A lone tryptophan sits near the start of a helix in the target, a DUF2007 domain-containing protein from Bacteroidaceae, with leucines and glutamates for neighbours. The binder is a 72-residue minibinder, and each trial alters the best design so far, called the incumbent. Nothing here is measured: structures and outcomes alike are computed.

Target sequence: MEENVFESLVEVFRGNLWEAELIKGLLESAGVESMIKDETLSAVTSPYANMGGNVLVLVNKEEEVYAKEVVARRSV

Starting binder: DEEQARELLAMVDRMAAGELSLDELRHAYRTFVGFVRRQSRAMRDPEERRRFRAIAGRVEERFRRHIAEKAQ

Predicted complex (target, then binder):
Amino acid sequence: MEENVFESLVEVFRGNLWEAELIKGLLESAGVESMIKDETLSAVTSPYANMGGNVLVLVNKEEEVYAKEVVARRSV
Amino acid sequence: DEEQARELLAMVDRMAAGELSLDELRHAYRTFVGFVRRQSRAMRDPEERRRFRAIAGRVEERFRRHIAEKAQ
């Protein structure tokens, strides 16, 4: 069961890579494991390789509601 | 490039002003430093790498200031 934690992934945040890394750190501090998925064509070939502006933070579907609450809880 | 830096600094300021504890803020900082190191190593263009590091340095300094202030 534990090994299938990332089999049903859902998006809880989308932005540039800098933002995604900050959100991942926030989720980790709240005990939520997350994965970053860069949906740009190629991070190596873009003018700002890591700045595609279409980077996802994914969590297990089972944690979607809590993760979205954690993301929203950061001071806006 | 400057707009991006402003957005990142504003996000760090909001994180520091929010509900994060000192330990959580320190963790976010370490995660960011790790990200900067990985991305800097992946960049082949020296000019792009230099601009990236300049933005990263400003964000890291802002993190450190918030961490120091919250620790007091």

The first trial makes the change E48G in the binder's third helix. The starting design has no reliable pose, so its contacts are unknown. The variant is predicted to bind about as strongly as the incumbent, and is not kept. G48 makes no consistent contact with the target.

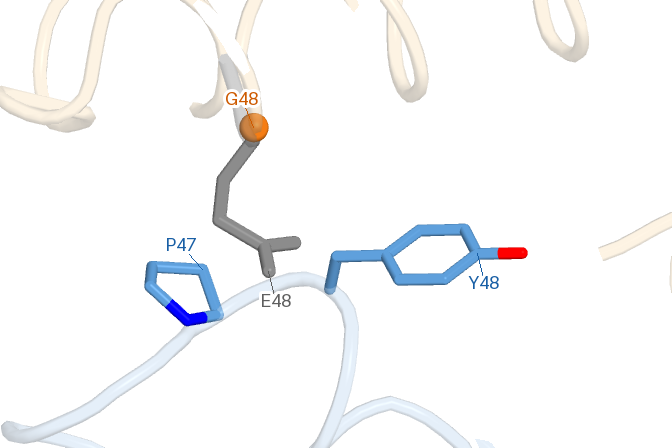
E48G with target P47 and Y48, showing the old side chain in gray, the new in orange and target residues in blue. Only one of the repeated predictions is pictured each time, with dashes for its possible hydrogen bonds; only those that persist from model to model count as bonds in the text.

G18R replaces a glycine in a binder loop. The prediction is a regression from the incumbent. With neither version placed reliably, contacts cannot explain it, though the loop may need glycine's flexibility.

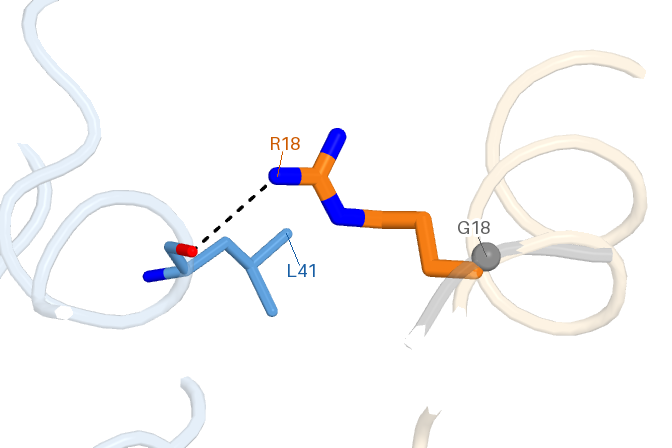
G18R with target L41, the old binder laid onto the new pose.

F35V trades an aromatic ring in the binder's second helix for a small branched side chain. When it is introduced, predicted binding declines. The pose stays uncertain; lost nonpolar surface is one possible cause.

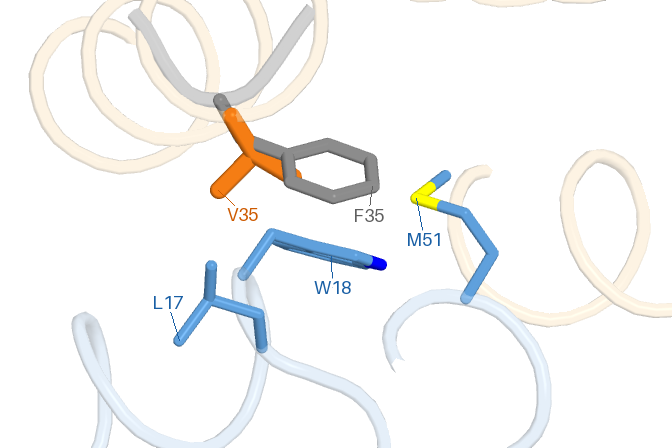
F35V with target L17, W18 and M51, the old binder laid onto the new pose.

F63P puts proline in the binder's third helix. This variant is expected to bind more weakly than the incumbent. No dependable pose emerges, but proline lacks a backbone hydrogen-bond donor and probably disturbs the helix.

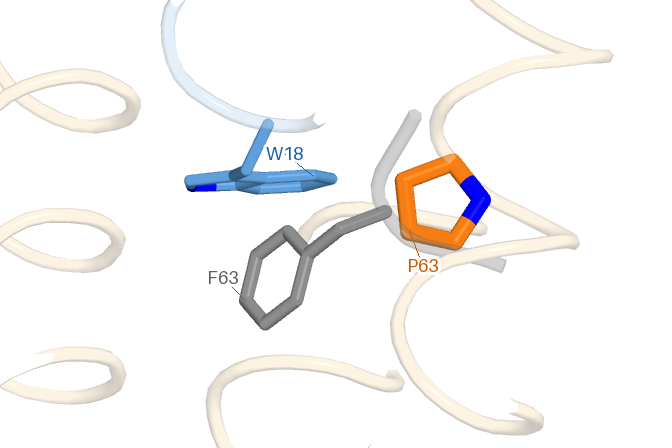
F63P with target W18, the old binder laid onto the new pose.

F35D returns to the second helix with an acidic residue. The computed result is a step back, again without a settled pose. Since valine and aspartate both fall short, the position seems to prefer a large hydrophobic side chain.

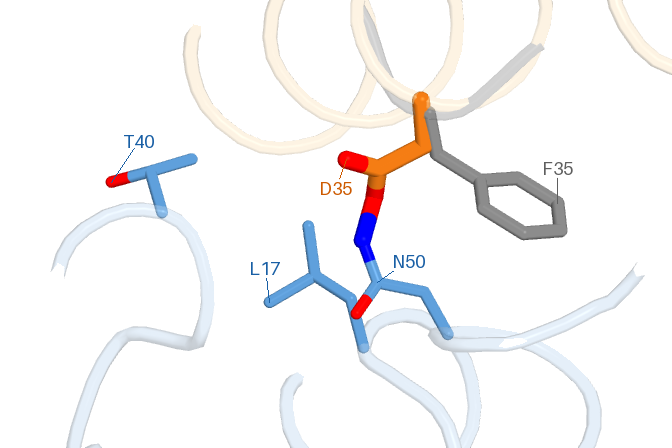
F35D with target L17, T40 and N50, the old binder laid onto the new pose.

H27K replaces a second-helix histidine whose contacts are likewise unknown. With this change, predicted binding improves, and the variant becomes the incumbent. A pose is now defined, with K27 against target E28. A long, positive side chain plausibly suits that acidic neighbour, although no salt bridge appears.

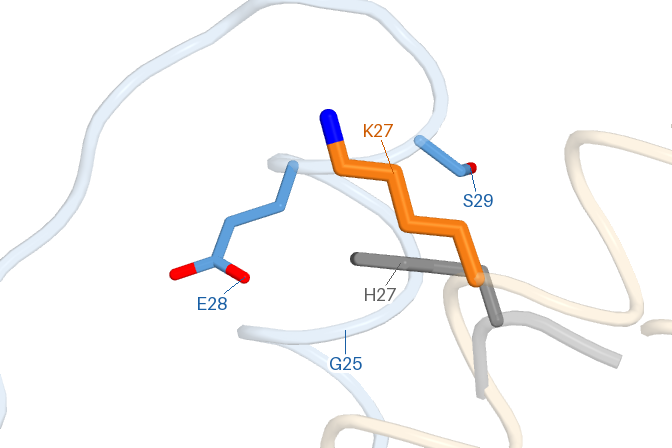
H27K with target G25, E28 and S29.

E19V and F32M come together. The binder's loop residue E19 grazes target R73, while F32, in the second helix, rests on target W18 and L22. This binder is predicted to bind more weakly than the incumbent. V19 has no stable contact, and M32 keeps both partners. Binder V36 and V59 gain contact with W18, but binder Q4, M11 and K27 lose target W18, R74 and E28, respectively. Either the missing charge or the missing ring could be responsible.

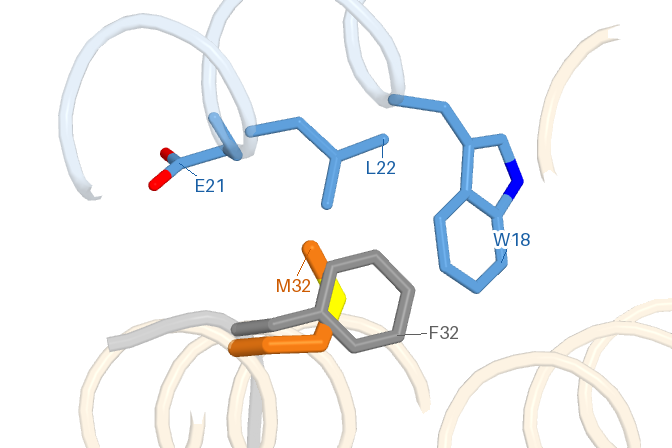
F32M with target W18, E21 and L22.

E60A removes a third-helix glutamate that has no regular partner on the target. The prediction is a large regression, and the pose becomes uncertain. Direct contacts do not explain this; E60 may help stabilize the binder itself.

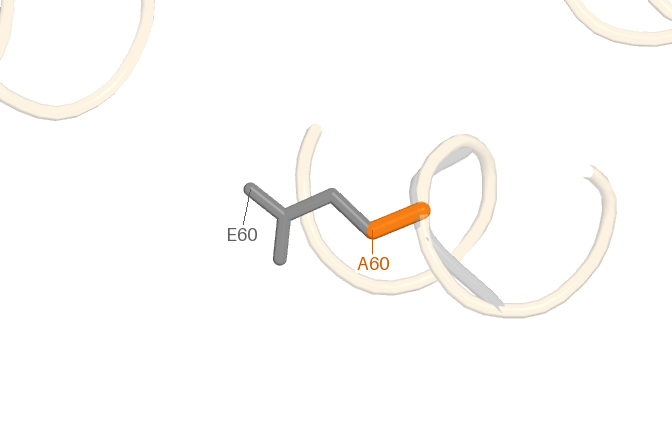
E60A, with the variant laid onto the earlier design's pose.

S21T and T31S are tried as a pair. Binder S21, in a loop, makes no lasting contact; T31, in the second helix, lies against target G25 and hydrogen-bonds to target E28. When both changes enter, modelled binding improves, and both are carried forward. T21 still has no steady partner, while S31 keeps the hydrogen bond and gives up G25. A hydroxyl thus seems sufficient at position 31, but neither change can be credited alone.

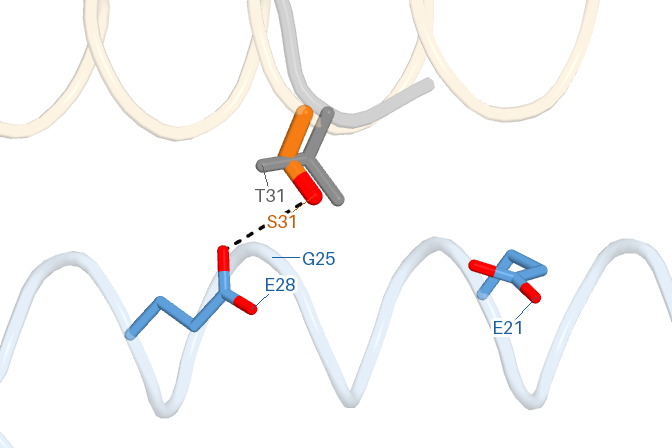
T31S with target E21, G25 and E28.

I55V shortens a third-helix residue that presses on target W18. The variant is predicted to bind far more weakly than the incumbent, and it has no reliable pose. Only one carbon is lost, which suggests that the fit around the tryptophan is exacting.

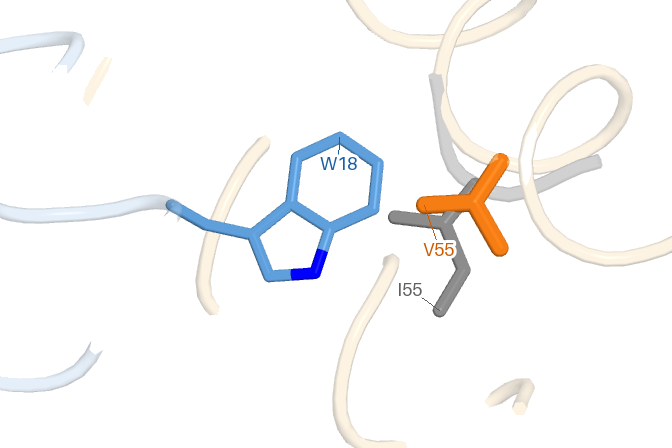
I55V with target W18.

L8Y and V59L enlarge residues in the binder's first and third helices. L8 contacts target W18 and E19, and V59 just brushes target L22. The computed outcome is a large regression. Y8 keeps leucine's partners and adds packing and a hydrogen bond with target N16, while L59 meets W18. However, the pose shifts and binder Q4 loses W18. The combined bulk may crowd the tryptophan, at a cost the new hydrogen bond does not repay.

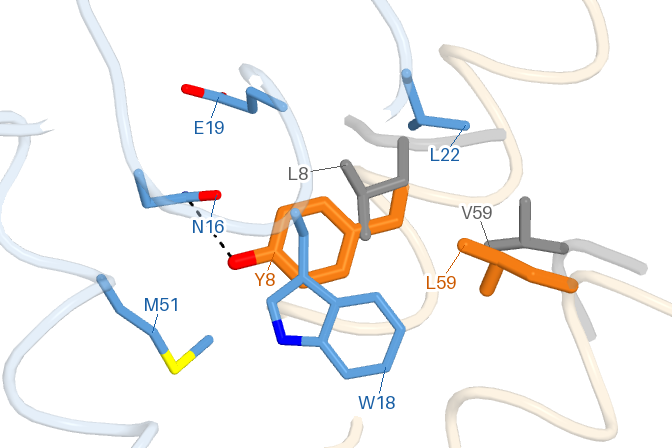
L8Y and V59L with target N16, W18, E19, L22 and M51.

A28V enlarges a second-helix alanine that only skims target G25 and S29. With valine in place, predicted binding improves, and this design becomes the incumbent. V28 sits against G25. Glycine's lack of a side chain leaves a shallow hollow on a helix, which valine probably fills better than alanine.

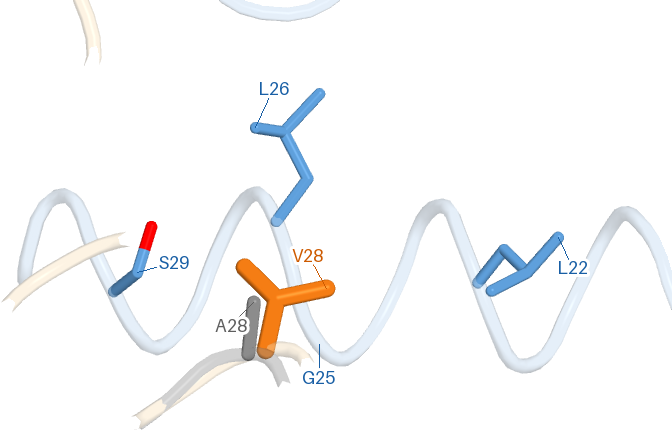
A28V with target L22, G25, L26 and S29.

R38Q replaces a second-helix arginine that forms a salt bridge with target E21. This binder is expected to bind more weakly than the incumbent. Q38 finds no steady partner; binder L8 gains contact with target E19, and binder Q4 loses its hydrogen bond to target N16. The likeliest cause is the lost charge pair, which a shorter, neutral glutamine cannot reproduce.

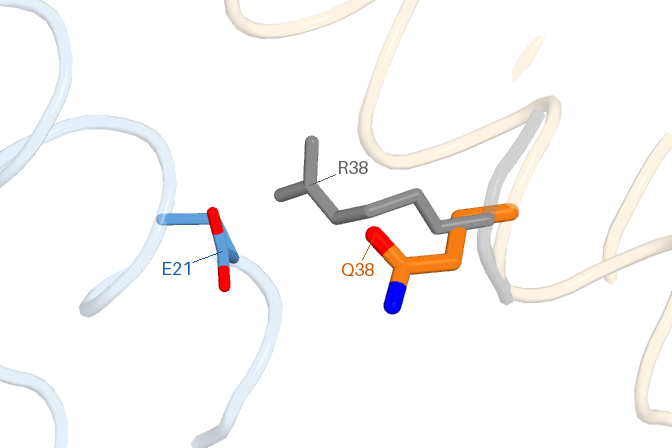
R38Q with target E21.

A56I alters a third-helix alanine lying against target W18. The prediction falls far below the incumbent. The binder can no longer be placed with confidence, perhaps because the space beside the ring admits little more than a methyl group.

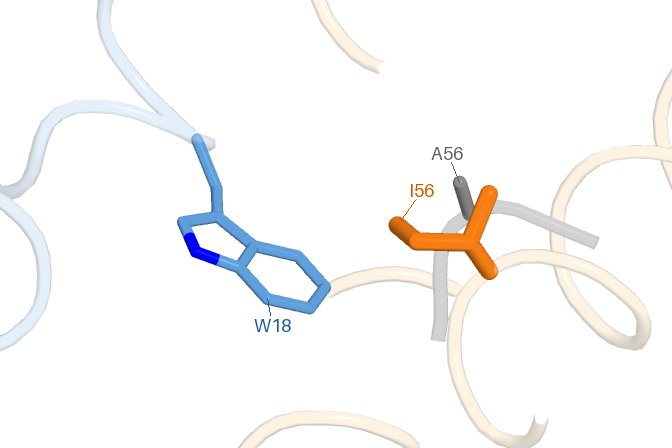
A56I with target W18.

V28Y puts an aromatic side chain where the binder's valine meets target G25. When it is introduced, predicted binding declines sharply, and the pose is no longer defined. Alanine, valine and tyrosine together suggest a size optimum: the first hardly reaches, the second fits and the third is too large.

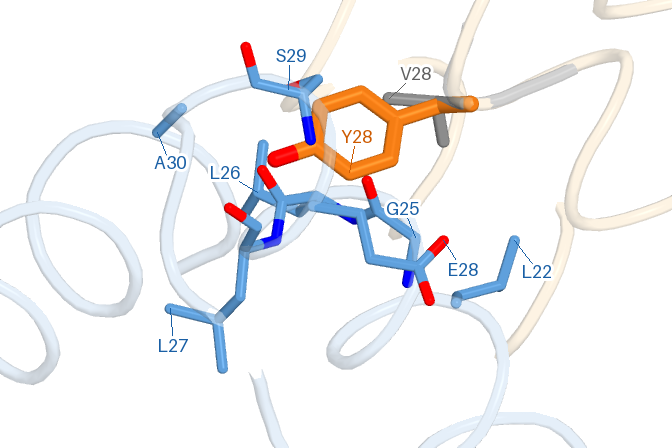
V28Y with target L22 and G25 through A30, the variant laid onto the earlier design's pose.

A42V and A56W change two binder alanines. A42, in the second helix, has no consistent contact, whereas A56 touches target W18. The variant is predicted to bind more weakly than the incumbent. V42 reaches target P47, but W56, for all its size, only grazes W18. Binder F32 gains target E21, and binder Q4 loses its hydrogen bond to target N16. Bulk at position 56 again seems unwelcome, though the pairing obscures why the loss is milder than with isoleucine.

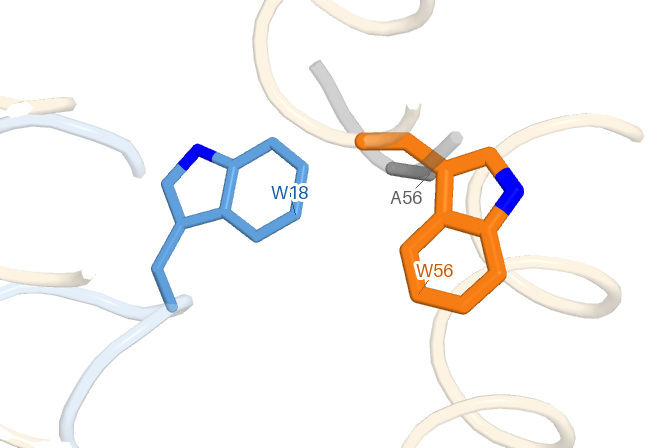
A56W with target W18.

R14V replaces a first-helix arginine that hydrogen-bonds to the backbone of target S75. The computed result is essentially no change, so the incumbent stays. V14 rests against S75 instead, which suggests either that packing compensates or that this contact matters little.

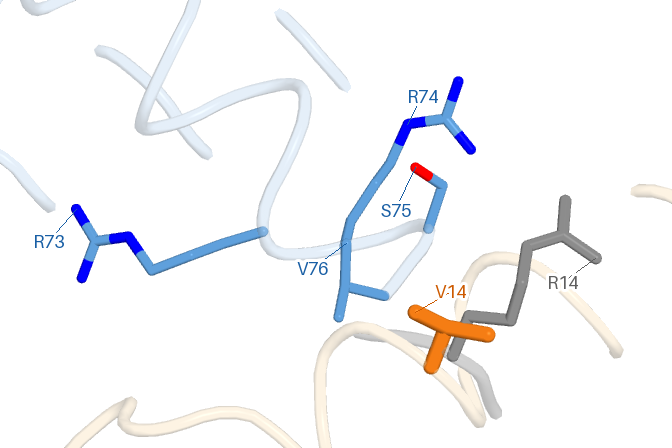
R14V with target R73, R74, S75 and V76.

The best design overall carries S21T, H27K, A28V and T31S. It is predicted to bind far better than the start, and its interface is modelled with confidence.

Final binder: DEEQARELLAMVDRMAAGELTLDELRKVYRSFVGFVRRQSRAMRDPEERRRFRAIAGRVEERFRRHIAEKAQ

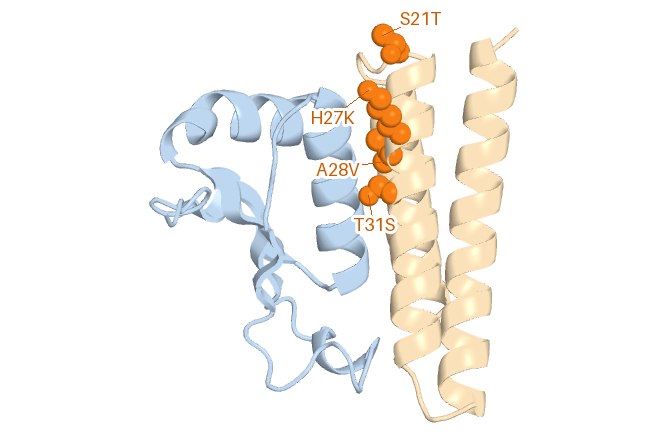
The final complex, with the target pale blue, the binder pale orange and side chains that differ from the start as orange spheres.

The predictions favor a binder that fits closely around target W18 and covers neighbouring L22. Binder Q4, L8, F32, F35, F52, I55 and A56 surround the tryptophan, while M11, M15, F32 and F63 meet the leucine. Size appears decisive: phenylalanine is preferred at binder position 35, isoleucine at 55, alanine at 56 and valine at 28, opposite target G25. Binder M15 and L20, both untested, extend the packing to target L26 and R74.

Around this core, the predictions favor complementary polar groups, most clearly binder R38 opposite target E21. The final model also pairs binder E19 with target R73, and binder Q4 with target N16. Lysine is preferred to histidine at binder position 27, although it ends up against target S29, and position 14 accepts arginine or valine.

The changes to avoid, by the same predictions, are trimming or enlarging side chains around the tryptophan, setting a large ring against the target's glycine, neutralizing binder R38 and putting proline in the third helix. Residues without a steady target contact also deserve care, as binder E60 shows.